User: The target is the phenylacetic acid degradation protein PaaD from the TACK group.

Target sequence: MSGDGELKRLFDKFSQDPYCRLLGIRLLELKRGYSKVALRVTEDMLNFHGVAHGGLILSVADAAFAAASNSHNRVAIALNININYRRPVRAGEELVAEAFEESLGRTTALYRVVVRDSAGNVVAICEGLAYRRDEPVVS

Starting minibinder: NDYFTAANRLAEVEAALASGDYGDYTEAQAETLRRRLIWAKRIDDIAEENGPNGQAAVDRYLFGQ

Predicted complex (target, then binder):
């Protein structure tokens, strides 16, 4: 059973994702088909209404989707991501995104991502469709 | 690792639409999910129909290569 070592290498690789590091998105958990990430919203992430930019929320959801979809150690490329925003978020709040596997086939996989604030309220619900390639993510 | 394919999930979503029990989804969101799963199933079918050439066939379908 090499699964634990492989997941650790995947966790480490995703934790070094340059875009996630730029934004401060942190990977908290990674399991086969599941991920949990977090981000604290800063003043630089607000739109002109003074709430978290929709693109920032999408980035947090996308990070969870990317981690979960690649958790089987096959390169998974995003084909589509759909997001529905439910609640505004202010600077200083912590966002947590969890990705759940909705389907897993040889070639495609679908993930549902739920983004919540620190009070547990749903901020956004996202669906991501991944194309699974044959190449491994890590050796 | 048990696969639960796009085809299997599609059948579940179609049953939910027929029954009106969508769980956390609205009806509109369930319809959107259904369309995504139809597309996913088409990709899966192309790959399977082309055996060892499946990845190349999917690349052509998705990216025109």
């Amino acid at each position: 059973m090499s699964g634990d070592g492989e997941l650790k290498r995947l966790f480490d690789k995703f934790s070094q994702d340059p875009y996630c590091r730029l934004l401060g998105i942190r990977l908290l958990e990674l399991k086969r088909g599941y991920s949990k990430v977090a981000l604290r919203v800063t003043e630089d992430m607000l739109n002109f209404h003074g709430v978290a930019h929709g693109g920032l929320i999408l980035s947090v959801a996308d990070a969870a989707f990317a981690a979960a979809s690649n958790s089987h150690n096959r390169v998974a490329i995003a084909l589509n991501i759909n997001i529905n925003y439910r609640r505004p978020v202010r600077a200083g709040e912590e966002l947590v995104a969890e990705a759940f596997e909705e389907s897993l086939g040889r070639t495609t996989a679908l993930y549902r991502v739920v983004v919540r604030d620190s009070a547990g309220n749903v901020v956004a619900i996202c669906e991501g469709l991944a194309y699974r390639r044959d190449e491994p993510v890590v050796s | 690792n048990d696969y639960f394919t796009a085809a299997n999930r599609l059948a579940e979503v179609e049953a939910a639409l027929a029954s009106g029990d969508y769980g956390d989804y609205t009806e509109a969101q369930a319809e959107t999910l259904r369309r995504r799963l139809i597309w996913a199933k088409r990709i899966d079918d192309i790959a399977e129909e082309n055996g060892p050439n499946g990845q190349a066939a999917v690349d052509r379908y998705l990216f025109g290569q």

Advisor: The structures and outcomes discussed here are all computed predictions, with no experimental check.

User: What does A40L+D44Q do to the binder?

Advisor: It scores below the starting design, which remains the working design. In binder helix 2, L40 rests against target T108 and L129 as alanine did. D44 hydrogen-bonds to both the side chain and backbone of T108, whereas the longer, neutral Q44 only grazes that area. Losing these bonds is a plausible cause, though the leucine may contribute.

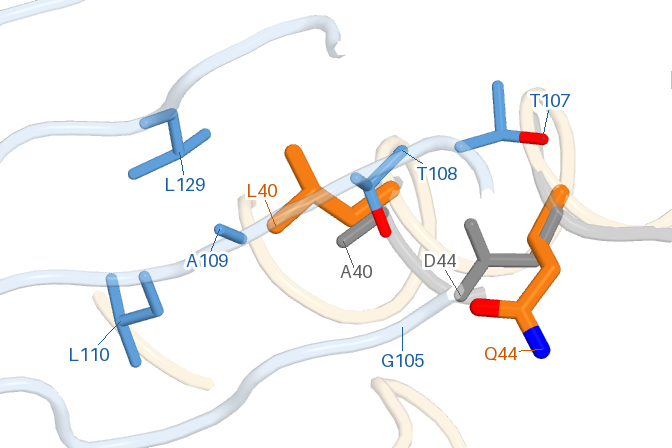
A40L+D44Q near target T107, T108 and L129, with old side chains in gray, new ones in orange and target residues in blue. In every panel, a dashed line is a polar contact in that particular model; the description keeps to bonds found in a majority of the models.

User: How about R9L+R36W+A47R?

Advisor: This variant is favored by the calculation and becomes the working design. In helix 1, L9 trades a salt bridge with target E102 for packing against E102 and S103. In helix 2, W36 gives up a hydrogen bond to target N80 but spreads across the strands, reaching N82, L110, E127 and L129. R47 pairs with target D134, though it also approaches the positive R74 and R106. The broader packing may help, but no mutation can be credited separately.

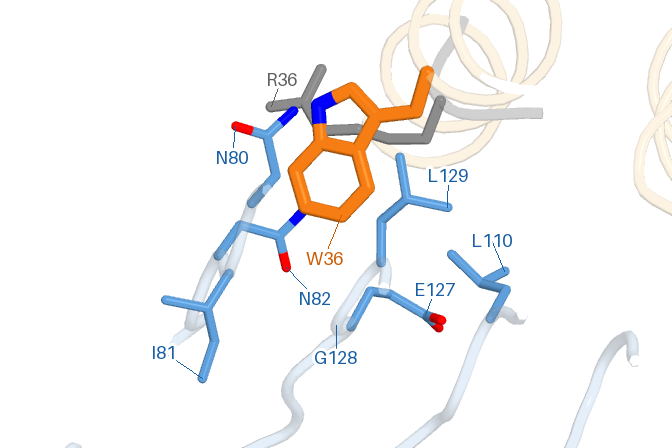
R36W beside target N80, N82, L110, E127 and L129.

User: What happens with L9R+V58P?

Advisor: It scores far below the working design and is dropped. No reliable binding pose emerges. The starting design accommodated R9, so suspicion falls on the proline. It replaces a valine lying against target Y131 and, lacking a backbone NH, could disrupt binder helix 3.

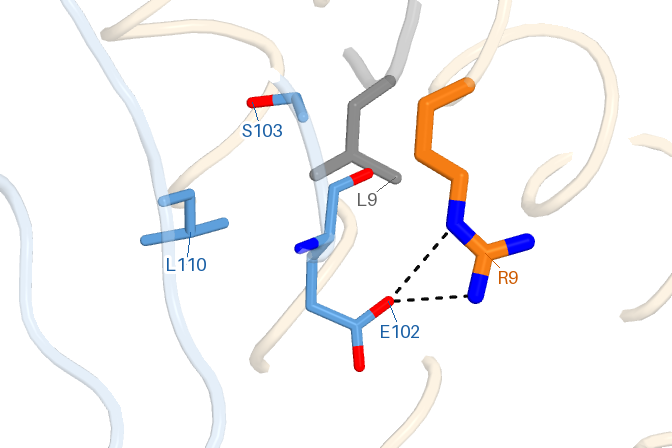
L9R near target E102, S103 and L110.

User: And F4Y+A6P?

Advisor: The calculation strongly disfavors the pair, so neither is kept. F4, in the binder's opening loop, makes a backbone-to-backbone hydrogen bond with target L104, while Y4 has a backbone bond with S103 instead. Position 6 makes little contact either way, but binder Y3, L9 and A40 each lose some packing. Proline in helix 1 may distort this segment, although the tyrosine could also be responsible.

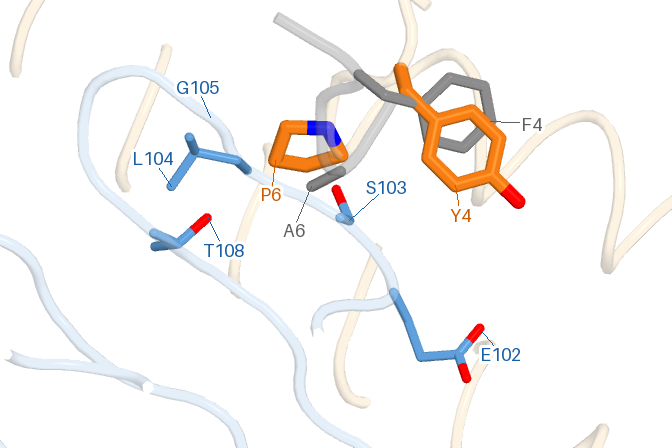
F4Y+A6P alongside target S103, L104, G105 and T108.

User: What about L9K+W36R?

Advisor: These mutations are expected to help, and both enter the working design. K9 restores a salt bridge with target E102. R36 gives up tryptophan's broad packing and again hydrogen-bonds to target N80. Polar partners may suit these two sites, and the large aromatic contact is evidently not essential in the prediction.

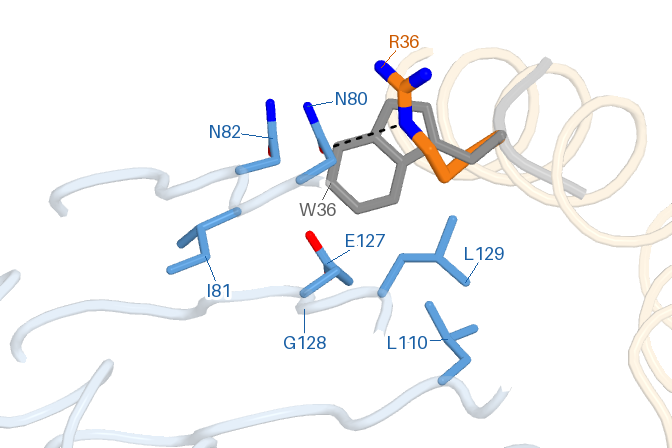
W36R next to target N80, N82, L110 and L129.

User: How does I43V+D44N fare?

Advisor: It falls far below the working design, which stays unchanged. The smaller V43 still touches target T108. N44 keeps a hydrogen bond to the T108 side chain but loses aspartate's backbone bond and packing there, while binder V58 loses contact with target T107. Together the mutations probably loosen the fit around these threonines.

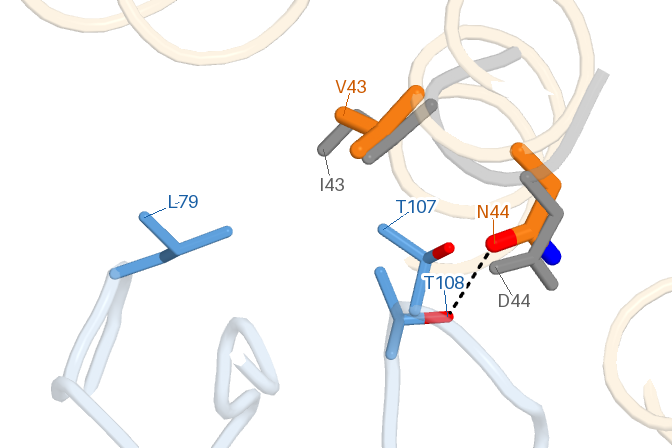
I43V+D44N by target L79, T107 and T108.

User: What does N1Q+R47A give?

Advisor: The variant scores above the working design and replaces it. At the binder's N-terminus, Q1 settles against target L104, where asparagine had no lasting contact. A47 still packs against target T107, giving up the salt bridge to D134 but also removing a positive charge near R74 and R106. Either the added contact or reduced repulsion could explain the gain.

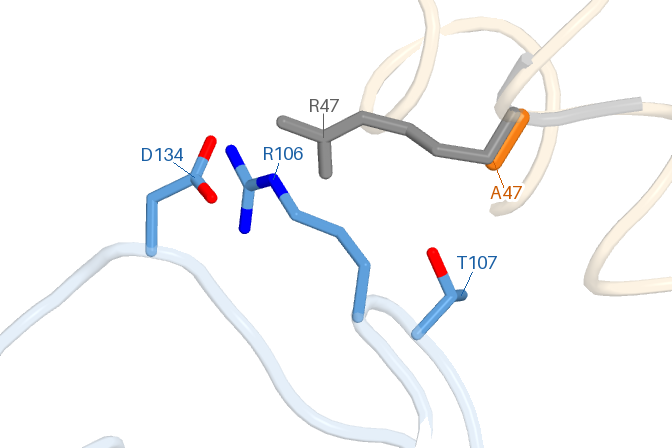
R47A with target R106, T107 and D134.

User: And D44N+A47S?

Advisor: This is expected to hurt substantially and is not carried forward. N44 keeps its hydrogen bonds to target T108 and adds one to the T107 backbone, while S47 also bonds to T107. The contacts do not explain the result. The lost negative charge may matter, or serine may stabilize helix 2 less well than alanine.

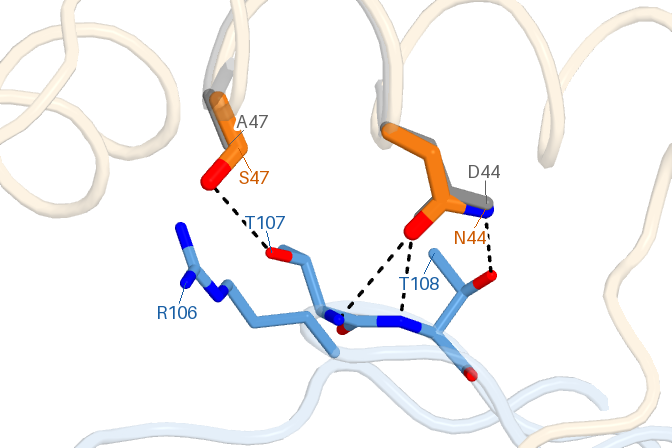
D44N+A47S beside target R106, T107 and T108.

User: What comes of L33G+A40V+Q55S?

Advisor: It is heavily disfavored, with no dependable placement on the target, and is discarded. Glycine removes the side chain that meets target L110 and E127, and valine adds a branch against T108 and L129. Both are also poorer helix formers than the residues they replace. In helix 3, serine is probably too short to reproduce Q55's hydrogen bonds to target D134 and E135. Any of these could contribute.

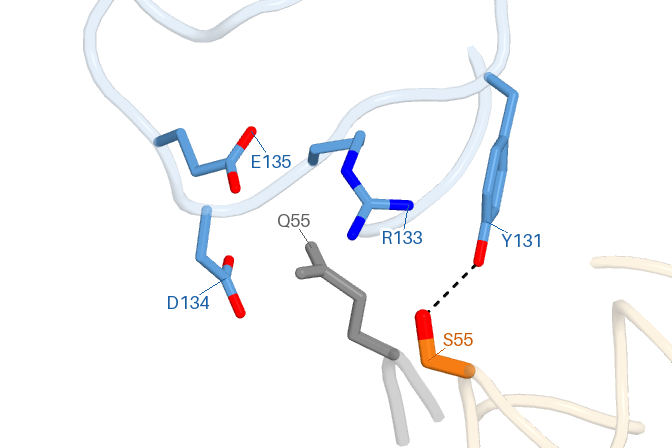
Q55S near target Y131, R133, D134 and E135.

User: How about Y3E+Y25F?

Advisor: The pair scores far lower, so both loop tyrosines stay. Binder Y3 lies across target L104, G105 and R106, whereas E3 finds no stable contact. Y25 packs against target E127 and hydrogen-bonds to it, but F25, lacking the hydroxyl, hardly reaches it. Both losses may matter.

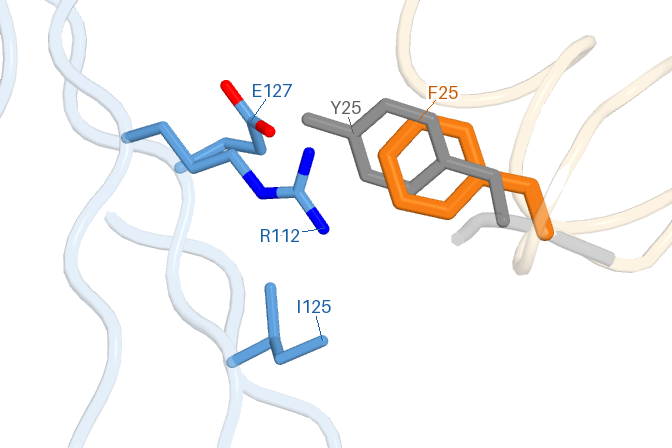
Y25F facing target R112, I125 and E127.

User: And Y3E+D24P?

Advisor: It too is strongly disfavored, leaving the working design as it is. E3 again fails to settle on the target. In the loop before helix 2, P24 preserves the backbone hydrogen bond with target R86 but cannot replace aspartate's salt bridge to R112. The recurrence of Y3E suggests that the ring matters, without isolating its effect.

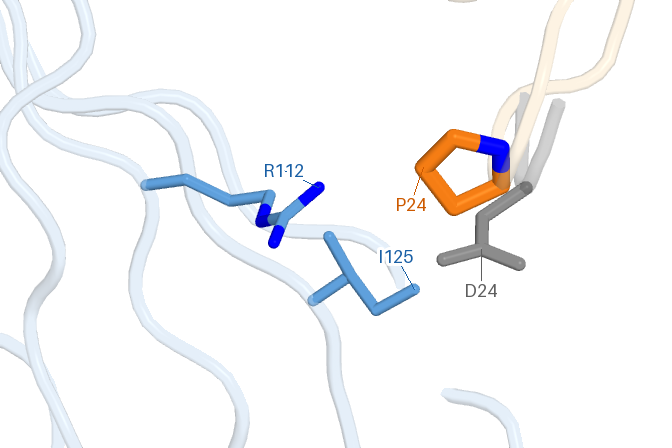
D24P close to target R112 and I125.

User: What does I43Q+Q55R+L62W do?

Advisor: The calculation puts it far below the working design, with no trustworthy pose, and it is set aside. Q43 puts a polar group where isoleucine packed against target T108. R55 brings positive charge to a site beside target R133, and W62 may crowd the space leucine filled against L79 and Y131. These explanations rest only on the earlier pose.

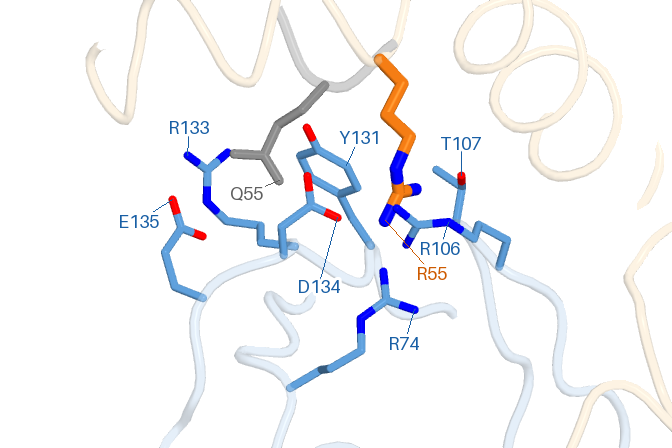
Q55R, with the variant laid onto the earlier design's pose, near target R106, Y131, R133, D134 and E135.

User: What about A40Q+V58M?

Advisor: It is expected to hurt badly, so the working design stands. The prediction cannot place this binder with confidence. Both mutations lengthen compact side chains, A40 against target T108 and L129, and V58 against Y131. Crowding is possible, but L40 earlier retained its contacts, so glutamine's polarity or the methionine may matter more than size at position 40.

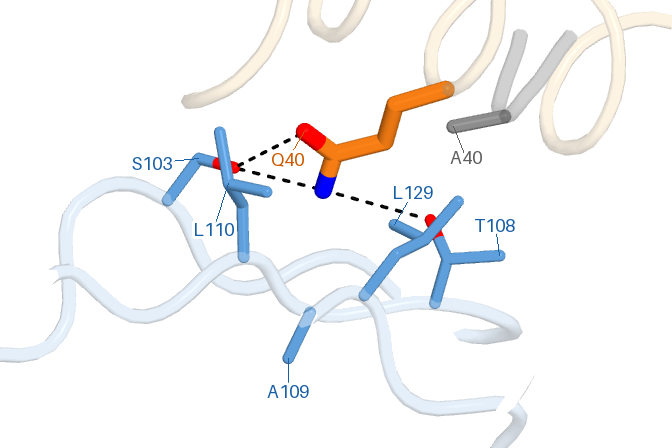
A40Q among target S103, T108, L110 and L129.

User: And Y3D+L33K?

Advisor: This variant scores far below the working design and is not kept. Like glutamate, D3 loses tyrosine's contact with target L104 through R106. K33 still touches target E127 but leaves L110 and forms a salt bridge with E102, while binder K9 loses its own. The new charge pair thus seems merely to displace an existing one, at the cost of hydrophobic packing.

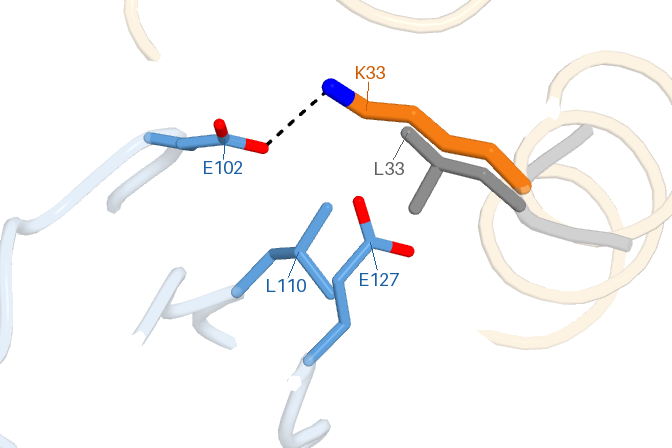
L33K beside target E102, L110 and E127.

User: How does A6Y+A47G+D59N turn out?

Advisor: It is strongly disfavored and passed over. Y6 makes new contacts, including hydrogen bonds to target T108 and the A109 backbone, but the binder shifts. Its Y3 and F4 lose their hold on target L104, and D24 parts from R112. G47 only brushes target T107, and N59 loses aspartate's hydrogen bond to Y131 and salt bridge to R133. The bulky tyrosine may force the shift, or weakened contacts elsewhere may permit it.

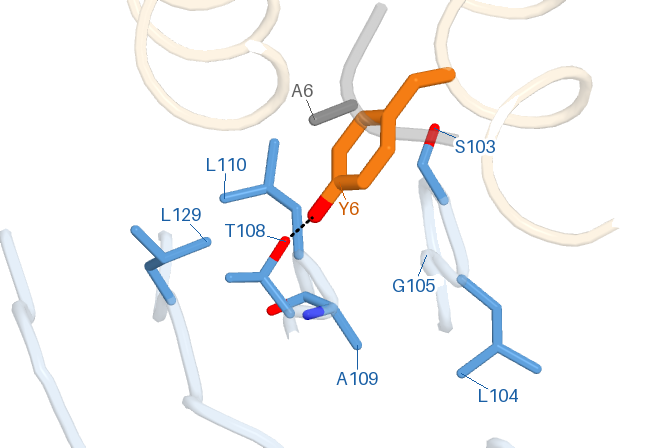
A6Y near target S103, G105, T108 and A109.

User: What happens with D24E+D44N?

Advisor: It scores much lower and is not adopted. E24 preserves the interactions with target R86 and R112. N44 still bonds to the target T108 side chain, but its backbone partner switches to T107 and its packing is lost. Every variant containing D44N fares poorly, which points to a preference for aspartate, although that mutation never appears alone.

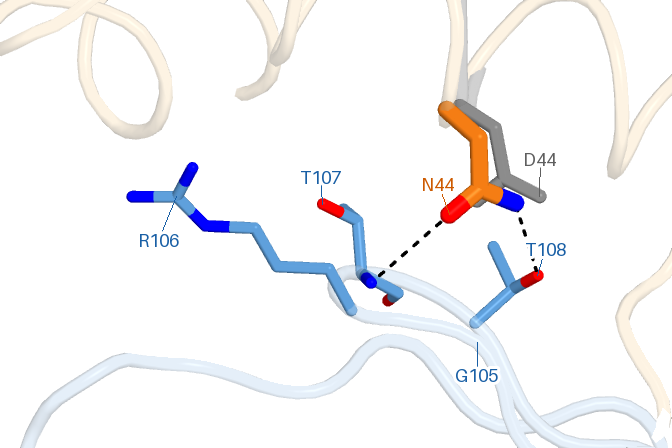
D24E+D44N at position 44, with target G105, R106, T107 and T108.

User: Which design is best overall?

Advisor: The working design reached with N1Q+R47A scores far above the start and has a confidently predicted interface. Positions 36 and 47 have returned to their original residues, so the net change is just N1Q+R9K.

Final sequence: QDYFTAANKLAEVEAALASGDYGDYTEAQAETLRRRLIWAKRIDDIAEENGPNGQAAVDRYLFGQ

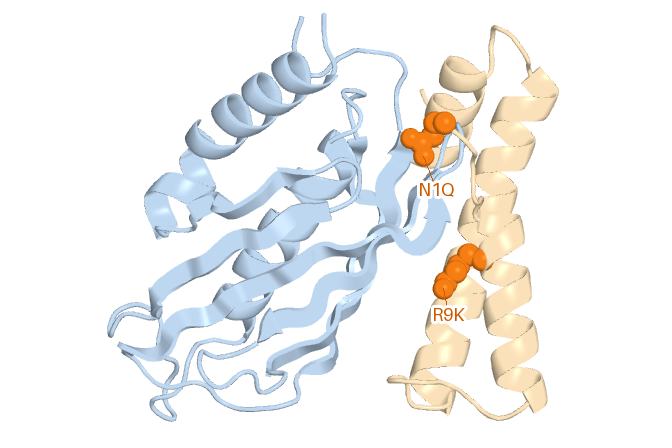
The whole final complex, with the target in pale blue, the binder in pale orange and side chains that differ from the start as orange spheres.

User: What does this target want from a binder?

Advisor: The predictions favor a closely fitting helix 2, with aspartate at binder position 44 bonding to target T108 and small alanines at 40 and 47. Hydrophobic L33, L37, W39 and I43 cover target L79, T108, L110 and L129, with R36 against N80 and Q29 bonding to N84. In helix 3, binder V58, L62 and F63 surround target Y131, while Q55 and D59 supply polar partners for Y131 and R133 through E135.

Around the edges, the predictions favor binder Q1, aromatic Y3 and the F4 backbone against target L104, and lysine at 9 opposite E102. They also favor an acid at 24 for target R112 and a tyrosine at 25 to hydrogen-bond with E127.

They argue against amides at binder position 44, acids at 3, prolines or glycines in the helices, and larger residues at 6 or 40. Extra contacts are no gain in themselves when existing ones are displaced. Because every variant combines mutations, these preferences remain inferences, best supported at positions 44 and 3.